# Mutating a nanobody against a HAD domain-containing protein

The target was a HAD domain-containing protein from *Candidatus* Methylopumilus planktonicus.

Target sequence: MKAKYLFLDFDGVLHSSLCADNDRFSKVNLLSQAFISSPCQIIISSSWRFQFTLDQMKKMLPVNISNLIIDVTGDAITAEYARYFEIKQWLTNKQKPFADWMAIDDSVNEFPPDCPNLIATKSSQGITKDQIIELKQWLD

Starting nanobody, numbered sequentially along its chain: QVQLQESGGGLVQAGGSLRLSCAASGSISSKYVITWYRQAPGKQREWVATMLDPRLILYASSVEGRFTLSRDNAKNTVYLQMNSLKPEDTAVYYCNLQDEDGSYWGQGTQVTVSS

Here is the predicted structure of the unmutated complex.
């Protein structure tokens, strides 16, 4: 099995970025469906990594997702397309700059235009079945 | 297939400058991702700077504004210009080149910054 790396944002992906606290992570069960037959390695790219430890964030998530989470991206990069470069630097530091990777993220302006590695969500919705289809196509 | 040799390290007083070189045995094309790392005694290896391509250079926050990564393709050499050096910059510095086939490391060069 060839390793695939998914960079996972939280706000605007796992829930609406404007959701009430009770609705946090409302999209997690939908996301879980993508991994049933096609596992990958998940790296948290969310700004939550600056507030919570990796272990704390894993405890917030169901076990079938948290078991796939291996790391977080590093320090913030202050540049155009910052999220993209944070991802690229993580890959480079792991000696995998050309690895097969995708990001799920609502912050489209933090990626180069038409980035082929971005599954974009709408902040107001989070992930939907359309993005799950895109994710499954990459995983297969 | 690429062999790397770092040079230019040494002892320098705080506030001083050094230029590290990393000479490659073959052509350094835009395909390579070029990175400098450093490792101080008793610490984990730390990322310093990465050239993703000639116009896309990233720096760790601890060195941004003081260090400059560059290359000379005619000489197959990568440079790390280190200005305004601090005792905290004391480490062995390693040059790394990566392509689709693998990752290539030099043996490192010692930089010591005295207070």
């Amino acid at each position: 099995m060839k390793a695939k790396y998914l960079f996972l944002d939280f706000d605007g992906v796992l829930h609406s970025s404007l959701c009430a606290d009770n609705d946090r992570f409302s999209k997690v069960n939908l996301l879980s469906q993508a991994f049933i037959s096609s596992p990958c390695q998940i790296i948290i790219s969310s700004s939550w990594r600056f507030q919570f430890t990796l272990d704390q964030m894993k405890k917030m998530l169901p076990v079938n997702i948290s078991n796939l989470i291996i790391d977080v991206t590093g320090d913030a990069i202050t540049a155009e397309y910052a999220r993209y470069f944070e991802i690229k630097q993580w890959l480079t530091n792991k000696q995998k700059p050309f690895a097969d990777w995708m990001a799920i993220d609502d912050s489209v302006n933090e990626f180069p235009p038409d980035c082929p590695n971005l599954i974009a969500t709408k902040s107001s919705q989070g992930i939907t079945k359309d993005q799950i289809i895109e994710l499954k196509q990459w995983l297969d | 297939q690429v062999q790397l040799q770092e040079s230019g390290g040494g002892l320098v007083q705080a506030g001083g400058s050094l230029r590290l070189s990393c000479a490659a045995s073959g052509s350094i094309s835009s395909k390579y991702v070029i990175t400098w790392y450093r490792q101080a005694p008793g610490k984990q290896r730390e990322w310093v700077a990465t050239m993703l391509d000639p116009r896309l250079i990233l720096y760790a926050s601890s060195v941004e504004g003081r260090f400059t990564l560059s290359r000379d393709n005619a000489k197959n050499t990568v440079y790390l210009q280190m200005n305004s050096l601090k005792p905290e910059d004391t480490a062995v510095y390693y040059c790394n080149l990566q392509d689709e086939d693998g990752s290539y490391w030099g043996q490192g060069t010692q930089v010591t910054v005295s207070s």

All structures and binding changes described here were computed predictions, not measurements.

## Step 1: T50L

As a result of T50L, predicted affinity decreased. In the starting binder, T50 in CDR2 made a hydrogen bond to Q89 on a target helix. Leucine has no hydroxyl to keep that bond, but the variant could not be placed reliably on the target, so the cause of the drop was uncertain. The starting design remained the reference.

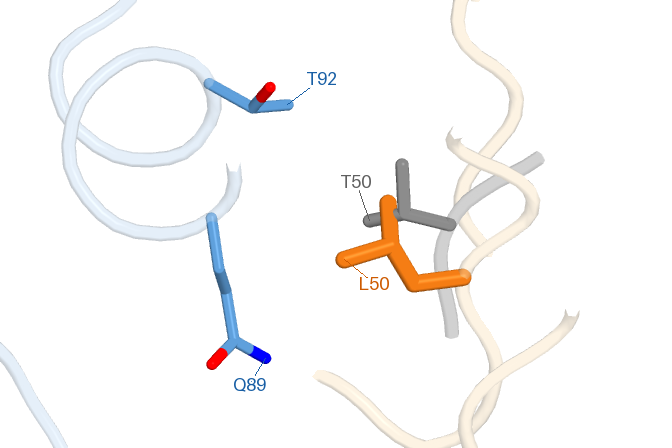
T50L beside target Q89 and T92, with the old side chain gray, the new one orange and target residues blue. Here and below, any dashes link polar atoms that lie close in one sampled model; the text goes by what most predictions agree on, which may be fewer bonds.

## Step 2: K31R, D53T and L58A

My guess from the prediction is that K31R, D53T and L58A together strengthened binding. In CDR1, K31 had only grazed target F98, whereas R31 lay against it. In CDR2, position 53 had no lasting contact before or after, and the smaller A58 gave up target I77 but kept F85.

Nearby, binder T50, L52 and L56 gained contacts with target F85, Y84 and Y81, respectively, although binder V33 lost target P97 and S103 lost its hydrogen bond to target Q95. Trimming position 58 may have let CDR2 settle against the aromatic rings, but no mutation could be credited alone. All three entered the new reference.

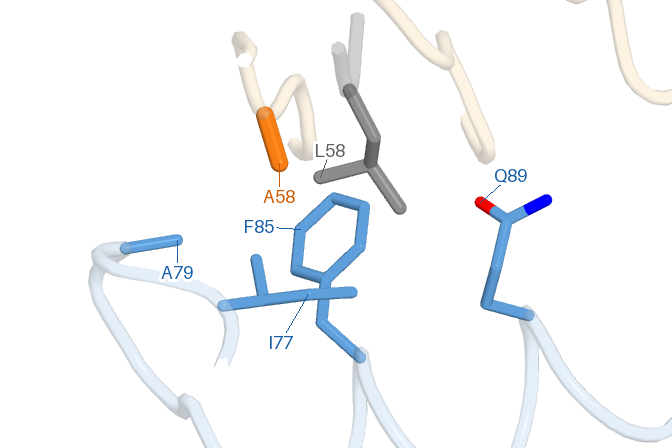
L58A with target I77, A79, F85 and Q89.

## Step 3: L56T

Carrying L56T, the nanobody was predicted to be a weaker binder than the reference. L56 had rested against target Y81, and the shorter, more polar threonine met F85 instead. Binder T50 and A58 lost target F85 and L52 lost target Y84, while framework W47 gained target N93. Leucine's shape probably helped seat the whole of CDR2 on this aromatic patch. The reference kept L56.

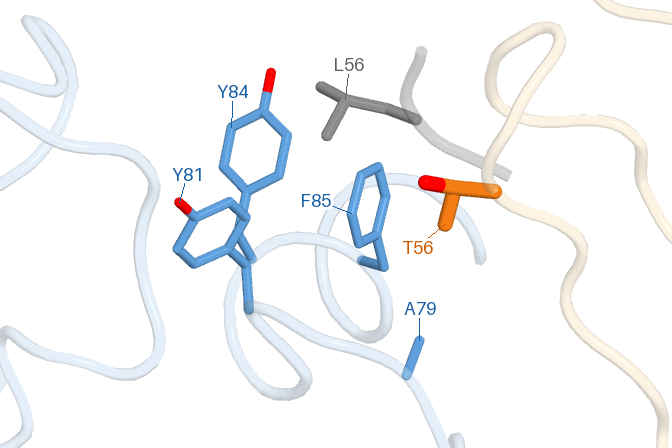
L56T with target A79, Y81, Y84 and F85.

## Step 4: Y32S, L56T and D99Q

As a result of Y32S, L56T and D99Q, modelled affinity fell sharply. Y32 in CDR1 and D99 in CDR3 had only brushed target F98, while L56 had contacted target Y81. No dependable complex emerged. L56T had already been unfavorable alone, so the other two mutations may have added to the damage, perhaps by altering loop shape. None was kept.

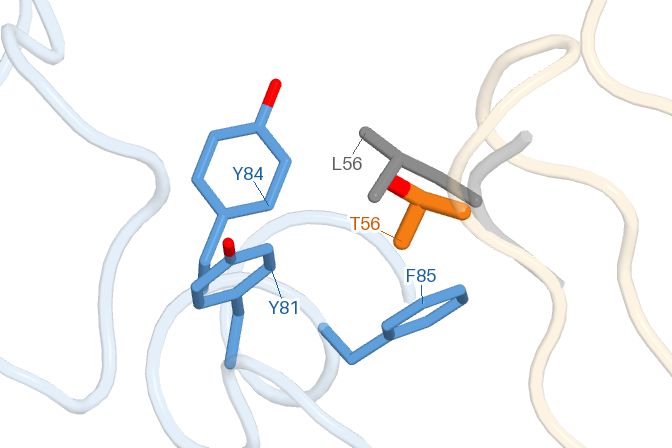
L56T overlaid on the reference pose, near target Y81, Y84 and F85.

## Step 5: V33T, I57M and Q98H

My reading of the prediction is that V33T, I57M and Q98H greatly weakened binding. Binder V33 had lightly touched target T92, P97 and F98, and I57 had skimmed target F85. Q98 in CDR3 had more to lose: it hydrogen-bonded to the backbone of target T92 and lay against T92, Q95 and P97. That made the less flexible histidine a suspect, though three mutations and an uncertain placement left the question open. The reference stood.

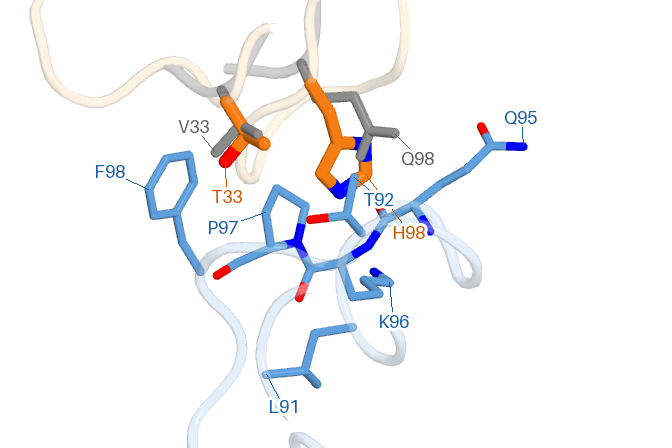
Q98H and V33T overlaid on the reference pose, near target T92, Q95, P97 and F98.

## Step 6: R31N, Y32R and L56I

Carrying R31N, Y32R and L56I, the nanobody was expected to bind far more weakly than the reference. The mutations replaced the side chains resting on target F98 (R31) and Y81 (L56), along with the marginal Y32. Asparagine has less reach than arginine, and isoleucine branches closer to the backbone than leucine. Either could have mattered, but there was no trustworthy complex to inspect. All three were discarded.

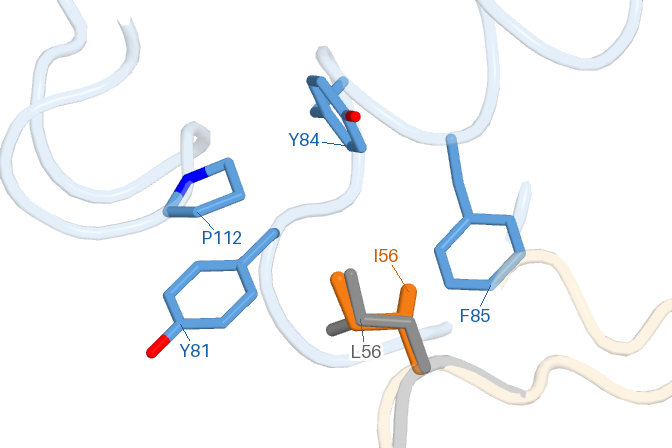
L56I overlaid on the reference pose, near target Y81, Y84, F85 and P112.

## Step 7: S103Q

As a result of S103Q, computed affinity dropped steeply. S103 in CDR3 had sat against target Q95, and with the longer glutamine the binder had no well-defined position on the target. That one old contact did not explain so large an effect. The reference kept serine.

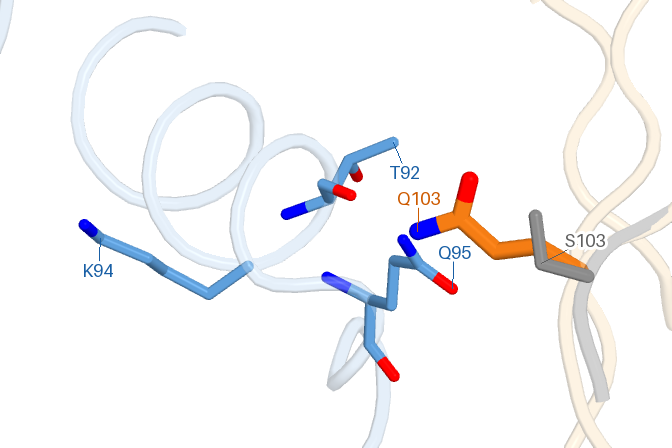
S103Q overlaid on the reference pose, near target T92, K94 and Q95.

## Step 8: Q98L

Going by the prediction, my guess is that Q98L weakened binding severely. Glutamine's amide had bonded to the backbone of target T92 while the side chain fitted against T92, Q95 and P97. Leucine can offer packing but no side-chain hydrogen bond. The variant found no convincing placement, which suggested that the bond helped anchor CDR3. Q98 stayed.

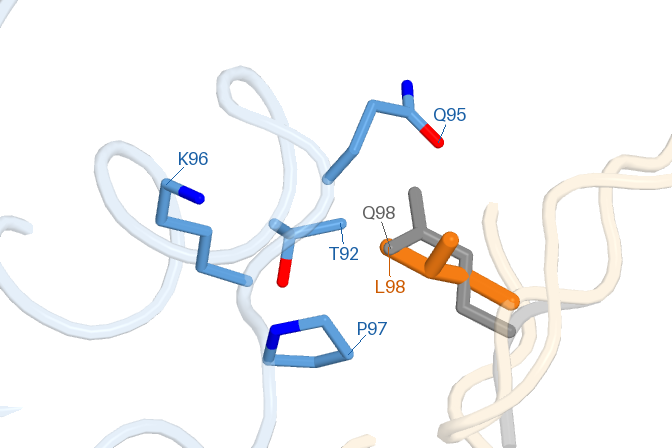
Q98L with target T92, Q95, K96 and P97.

## Step 9: T50L

Carrying T50L, the nanobody was now predicted to be a much stronger binder than the reference. T50 had touched target F85 and hydrogen-bonded to Q89, whereas L50 lay against target Q89 and T92. Both are polar residues, but their carbon atoms offer a surface that leucine can cover. Binder V33 also closed onto target T92, P97 and F98, while R31 lost its contact with that phenylalanine.

The same mutation had been unfavorable in step 1, and only K31R, D53T and L58A separated the two backgrounds. Perhaps the smaller A58 made room for a different seating of CDR2, though this was not isolated. T50L joined the reference.

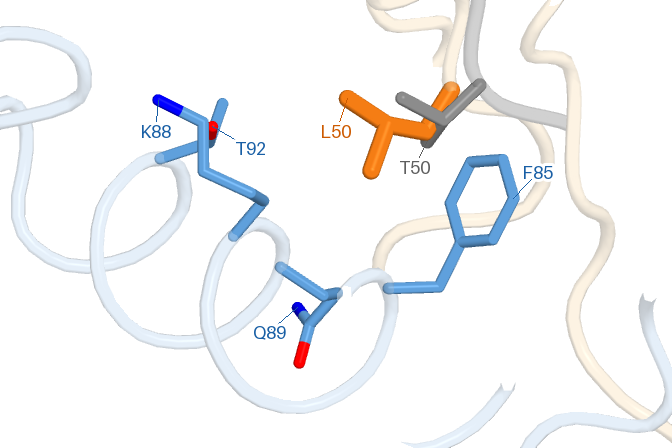
T50L with target F85, K88, Q89 and T92.

## Step 10: Q98R

As a result of Q98R, predicted affinity decreased greatly. Q98 had still bonded to the backbone of target T92 and contacted Q95 and P97, but the arginine variant could not be positioned with confidence. Arginine can donate hydrogen bonds, yet it is longer and would bring positive charge near target K94 and K96. The site seemed to need glutamine's geometry as well as its polarity. The reference was unchanged.

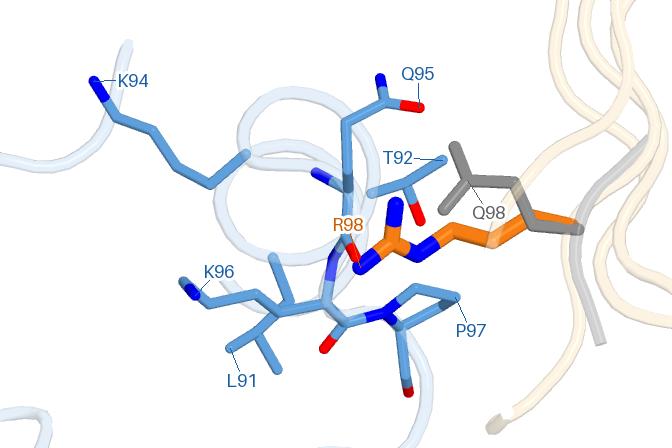
Q98R overlaid on the reference pose, near target T92, K94, Q95, K96 and P97.

## Step 11: E100Y

My guess from the modelling is that E100Y weakened binding substantially. E100 in CDR3 had leaned on target F98. With tyrosine there, the binder shifted, Y100 only grazed target R24, and framework Y37 lost its hydrogen bond to target N93. Pairing two aromatic rings can look attractive, but this bulky one apparently did not fit the existing arrangement. E100 was retained.

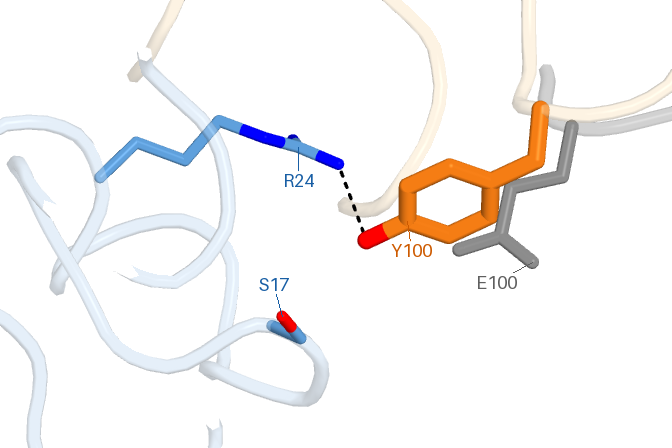
E100Y near target S17 and R24, with the old binder overlaid on the new pose.

## Step 12: L56Y

Carrying L56Y, the nanobody was modelled as a far weaker binder than the reference. L56 had contacted target Y81 and F85, and tyrosine kept both while adding Y84 and P112. The contacts therefore did not explain the loss. The rigid ring may have crowded a site better matched to leucine, and touching more residues does not guarantee a better fit. The mutation was dropped.

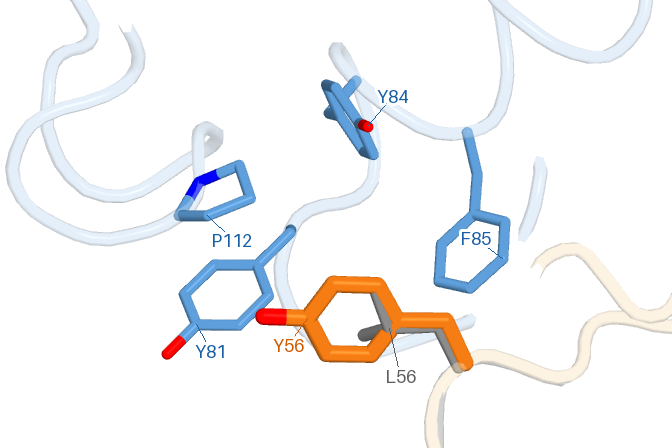
L56Y with target Y81, Y84, F85 and P112.

## Step 13: T35G

As a result of T35G, expected affinity fell a long way. T35, at the end of CDR1, had scarcely reached target T92, and glycine made no stable contact. Binder Y37 lost its hydrogen bond to target N93, while S103 gained packing against target Q95. Glycine makes a backbone more flexible, so threonine's main role may have been to support the binder's own structure. The reference kept T35.

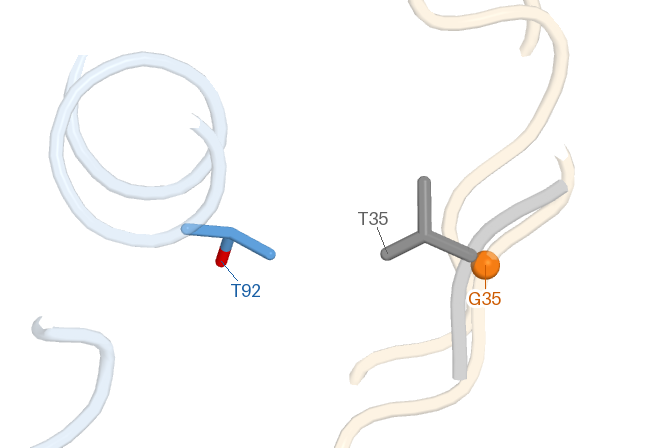
T35G with target T92.

## Step 14: S103L

My reading is that S103L left predicted binding essentially unchanged. Serine's hydrogen bond to target Q95 gave way to leucine packing against the same residue. Binder R31 regained target F98, and V33 lost target P97. These exchanges appeared to balance, which also argued against size alone as the trouble with glutamine in step 7. The mutation was not carried forward.

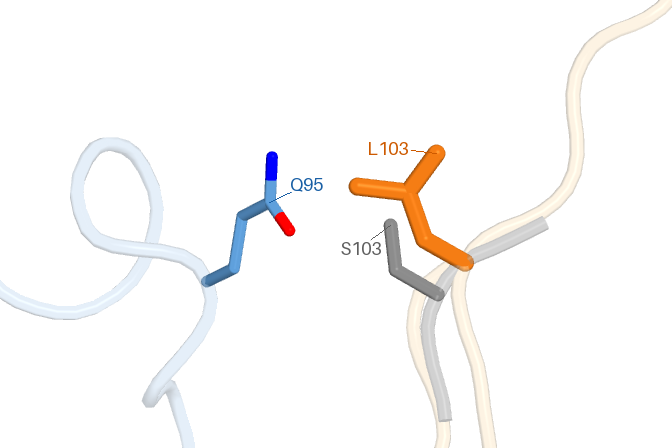
S103L with target Q95.

## Step 15: S30R

Carrying S30R, the nanobody was predicted to bind more strongly than the reference. Neither serine nor arginine at this CDR1 position made a steady target contact, so the effect was presumably indirect. Binder R31, Q98 and S103 gained packing against target F98, T92 and Q95, respectively, while V33 eased away from target T92 and P97.

Binder Y37 also lost its bond to target N93, so that loss alone was unlikely to explain steps 11 and 13. S30R became part of the reference.

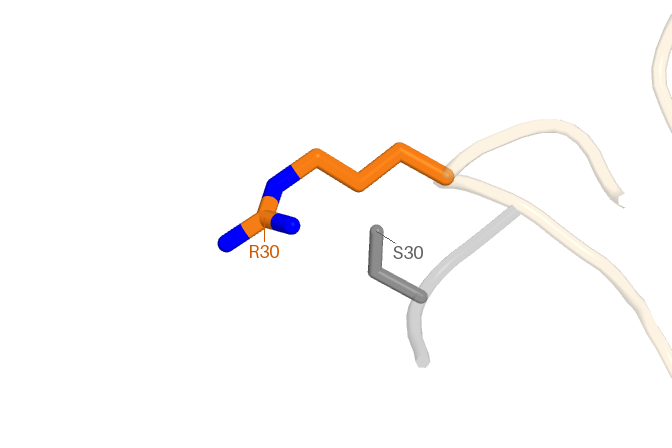
S30R with the old binder overlaid on the new pose and no target residue close enough to draw.

## Step 16: V33Y

As a result of V33Y, computed affinity decreased sharply. V33 had made only glancing contact with target T92, P97 and F98. Tyrosine pressed against all three and against target K88, to which it also hydrogen-bonded. Binder S103 switched from packing to hydrogen bonding with target Q95. As in step 12, the richer contacts did not account for the outcome, though the ring may have been too large for the space. V33 stayed.

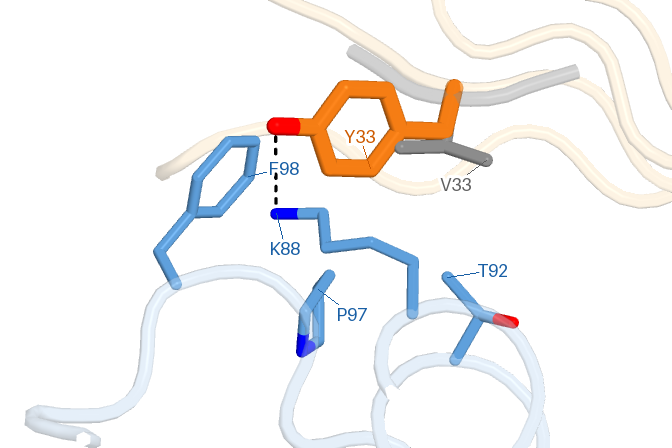
V33Y with target K88, T92, P97 and F98.

## Step 17: R31Q, Y59A and S103Q

My guess from the prediction is that R31Q, Y59A and S103Q weakened binding. Q31 still met target F98, Q103 still met target Q95, and position 59 in CDR2 exchanged a faint touch on target T78 for one on I77. Elsewhere, binder L50 gained target T92 and E64 gained target T78, but Q98 lost its packing against target T92 and Q95, and E100 lost target F98. A looser CDR3 was a plausible cause, though no single mutation could be blamed. None was kept.

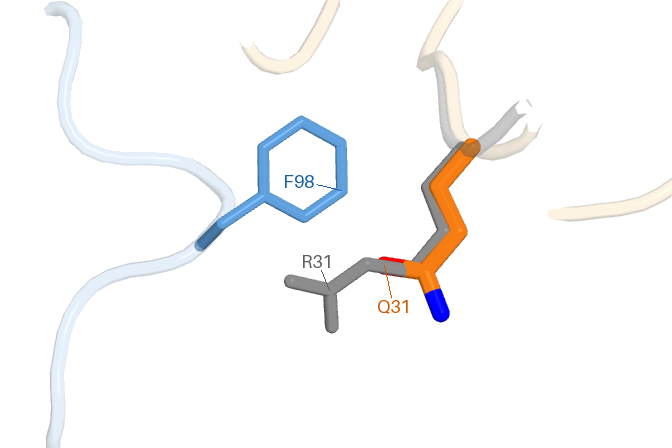
R31Q with target F98.

## The best design and what the target favored

The best design was the reference from step 15, carrying S30R, K31R, T50L, D53T and L58A. It was predicted to bind far better than the start, with a confidently modelled interface.

Final sequence: QVQLQESGGGLVQAGGSLRLSCAASGSISRRYVITWYRQAPGKQREWVALMLTPRLIAYASSVEGRFTLSRDNAKNTVYLQMNSLKPEDTAVYYCNLQDEDGSYWGQGTQVTVSS

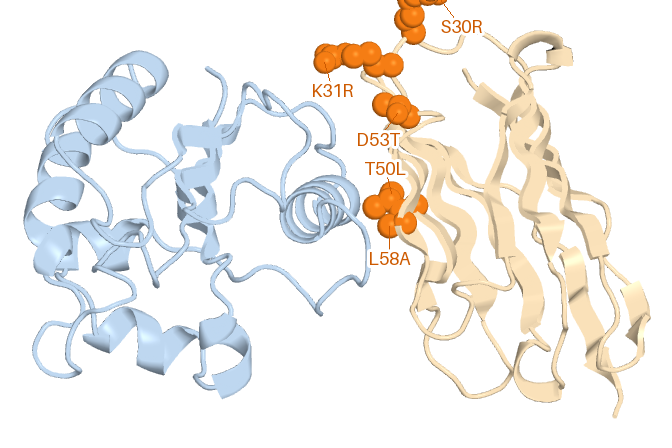
The final complex, with the target pale blue, the binder pale orange and side chains that differ from the start as orange spheres.

The predictions favored a nonpolar CDR2 of moderate bulk against the target's helix and neighboring aromatic residues. Binder L50 covered target Q89, L52 met target Y84, F85 and K88, L56 met target Y81 and F85, and the small A58 sat against target F85. Leucine at position 50 was favored only once the step 2 mutations were present.

Along target T92 to F98, the predictions favored polar side chains that could also pack. Binder Q98, bonded to the backbone of target T92, appeared central, since every variant replacing it fared far worse. Binder R31 and E100 contacted target F98, and either serine or leucine served at binder position 103 against target Q95. Arginine at binder position 30 helped without a steady contact.

The predictions argued against tyrosine at binder positions 33, 56 and 100, threonine at 56, glycine at 35 and glutamine at 103. Overall, they favored keeping glutamine at 98 and fitting the helix with leucines over adding large rings to reach more of the target.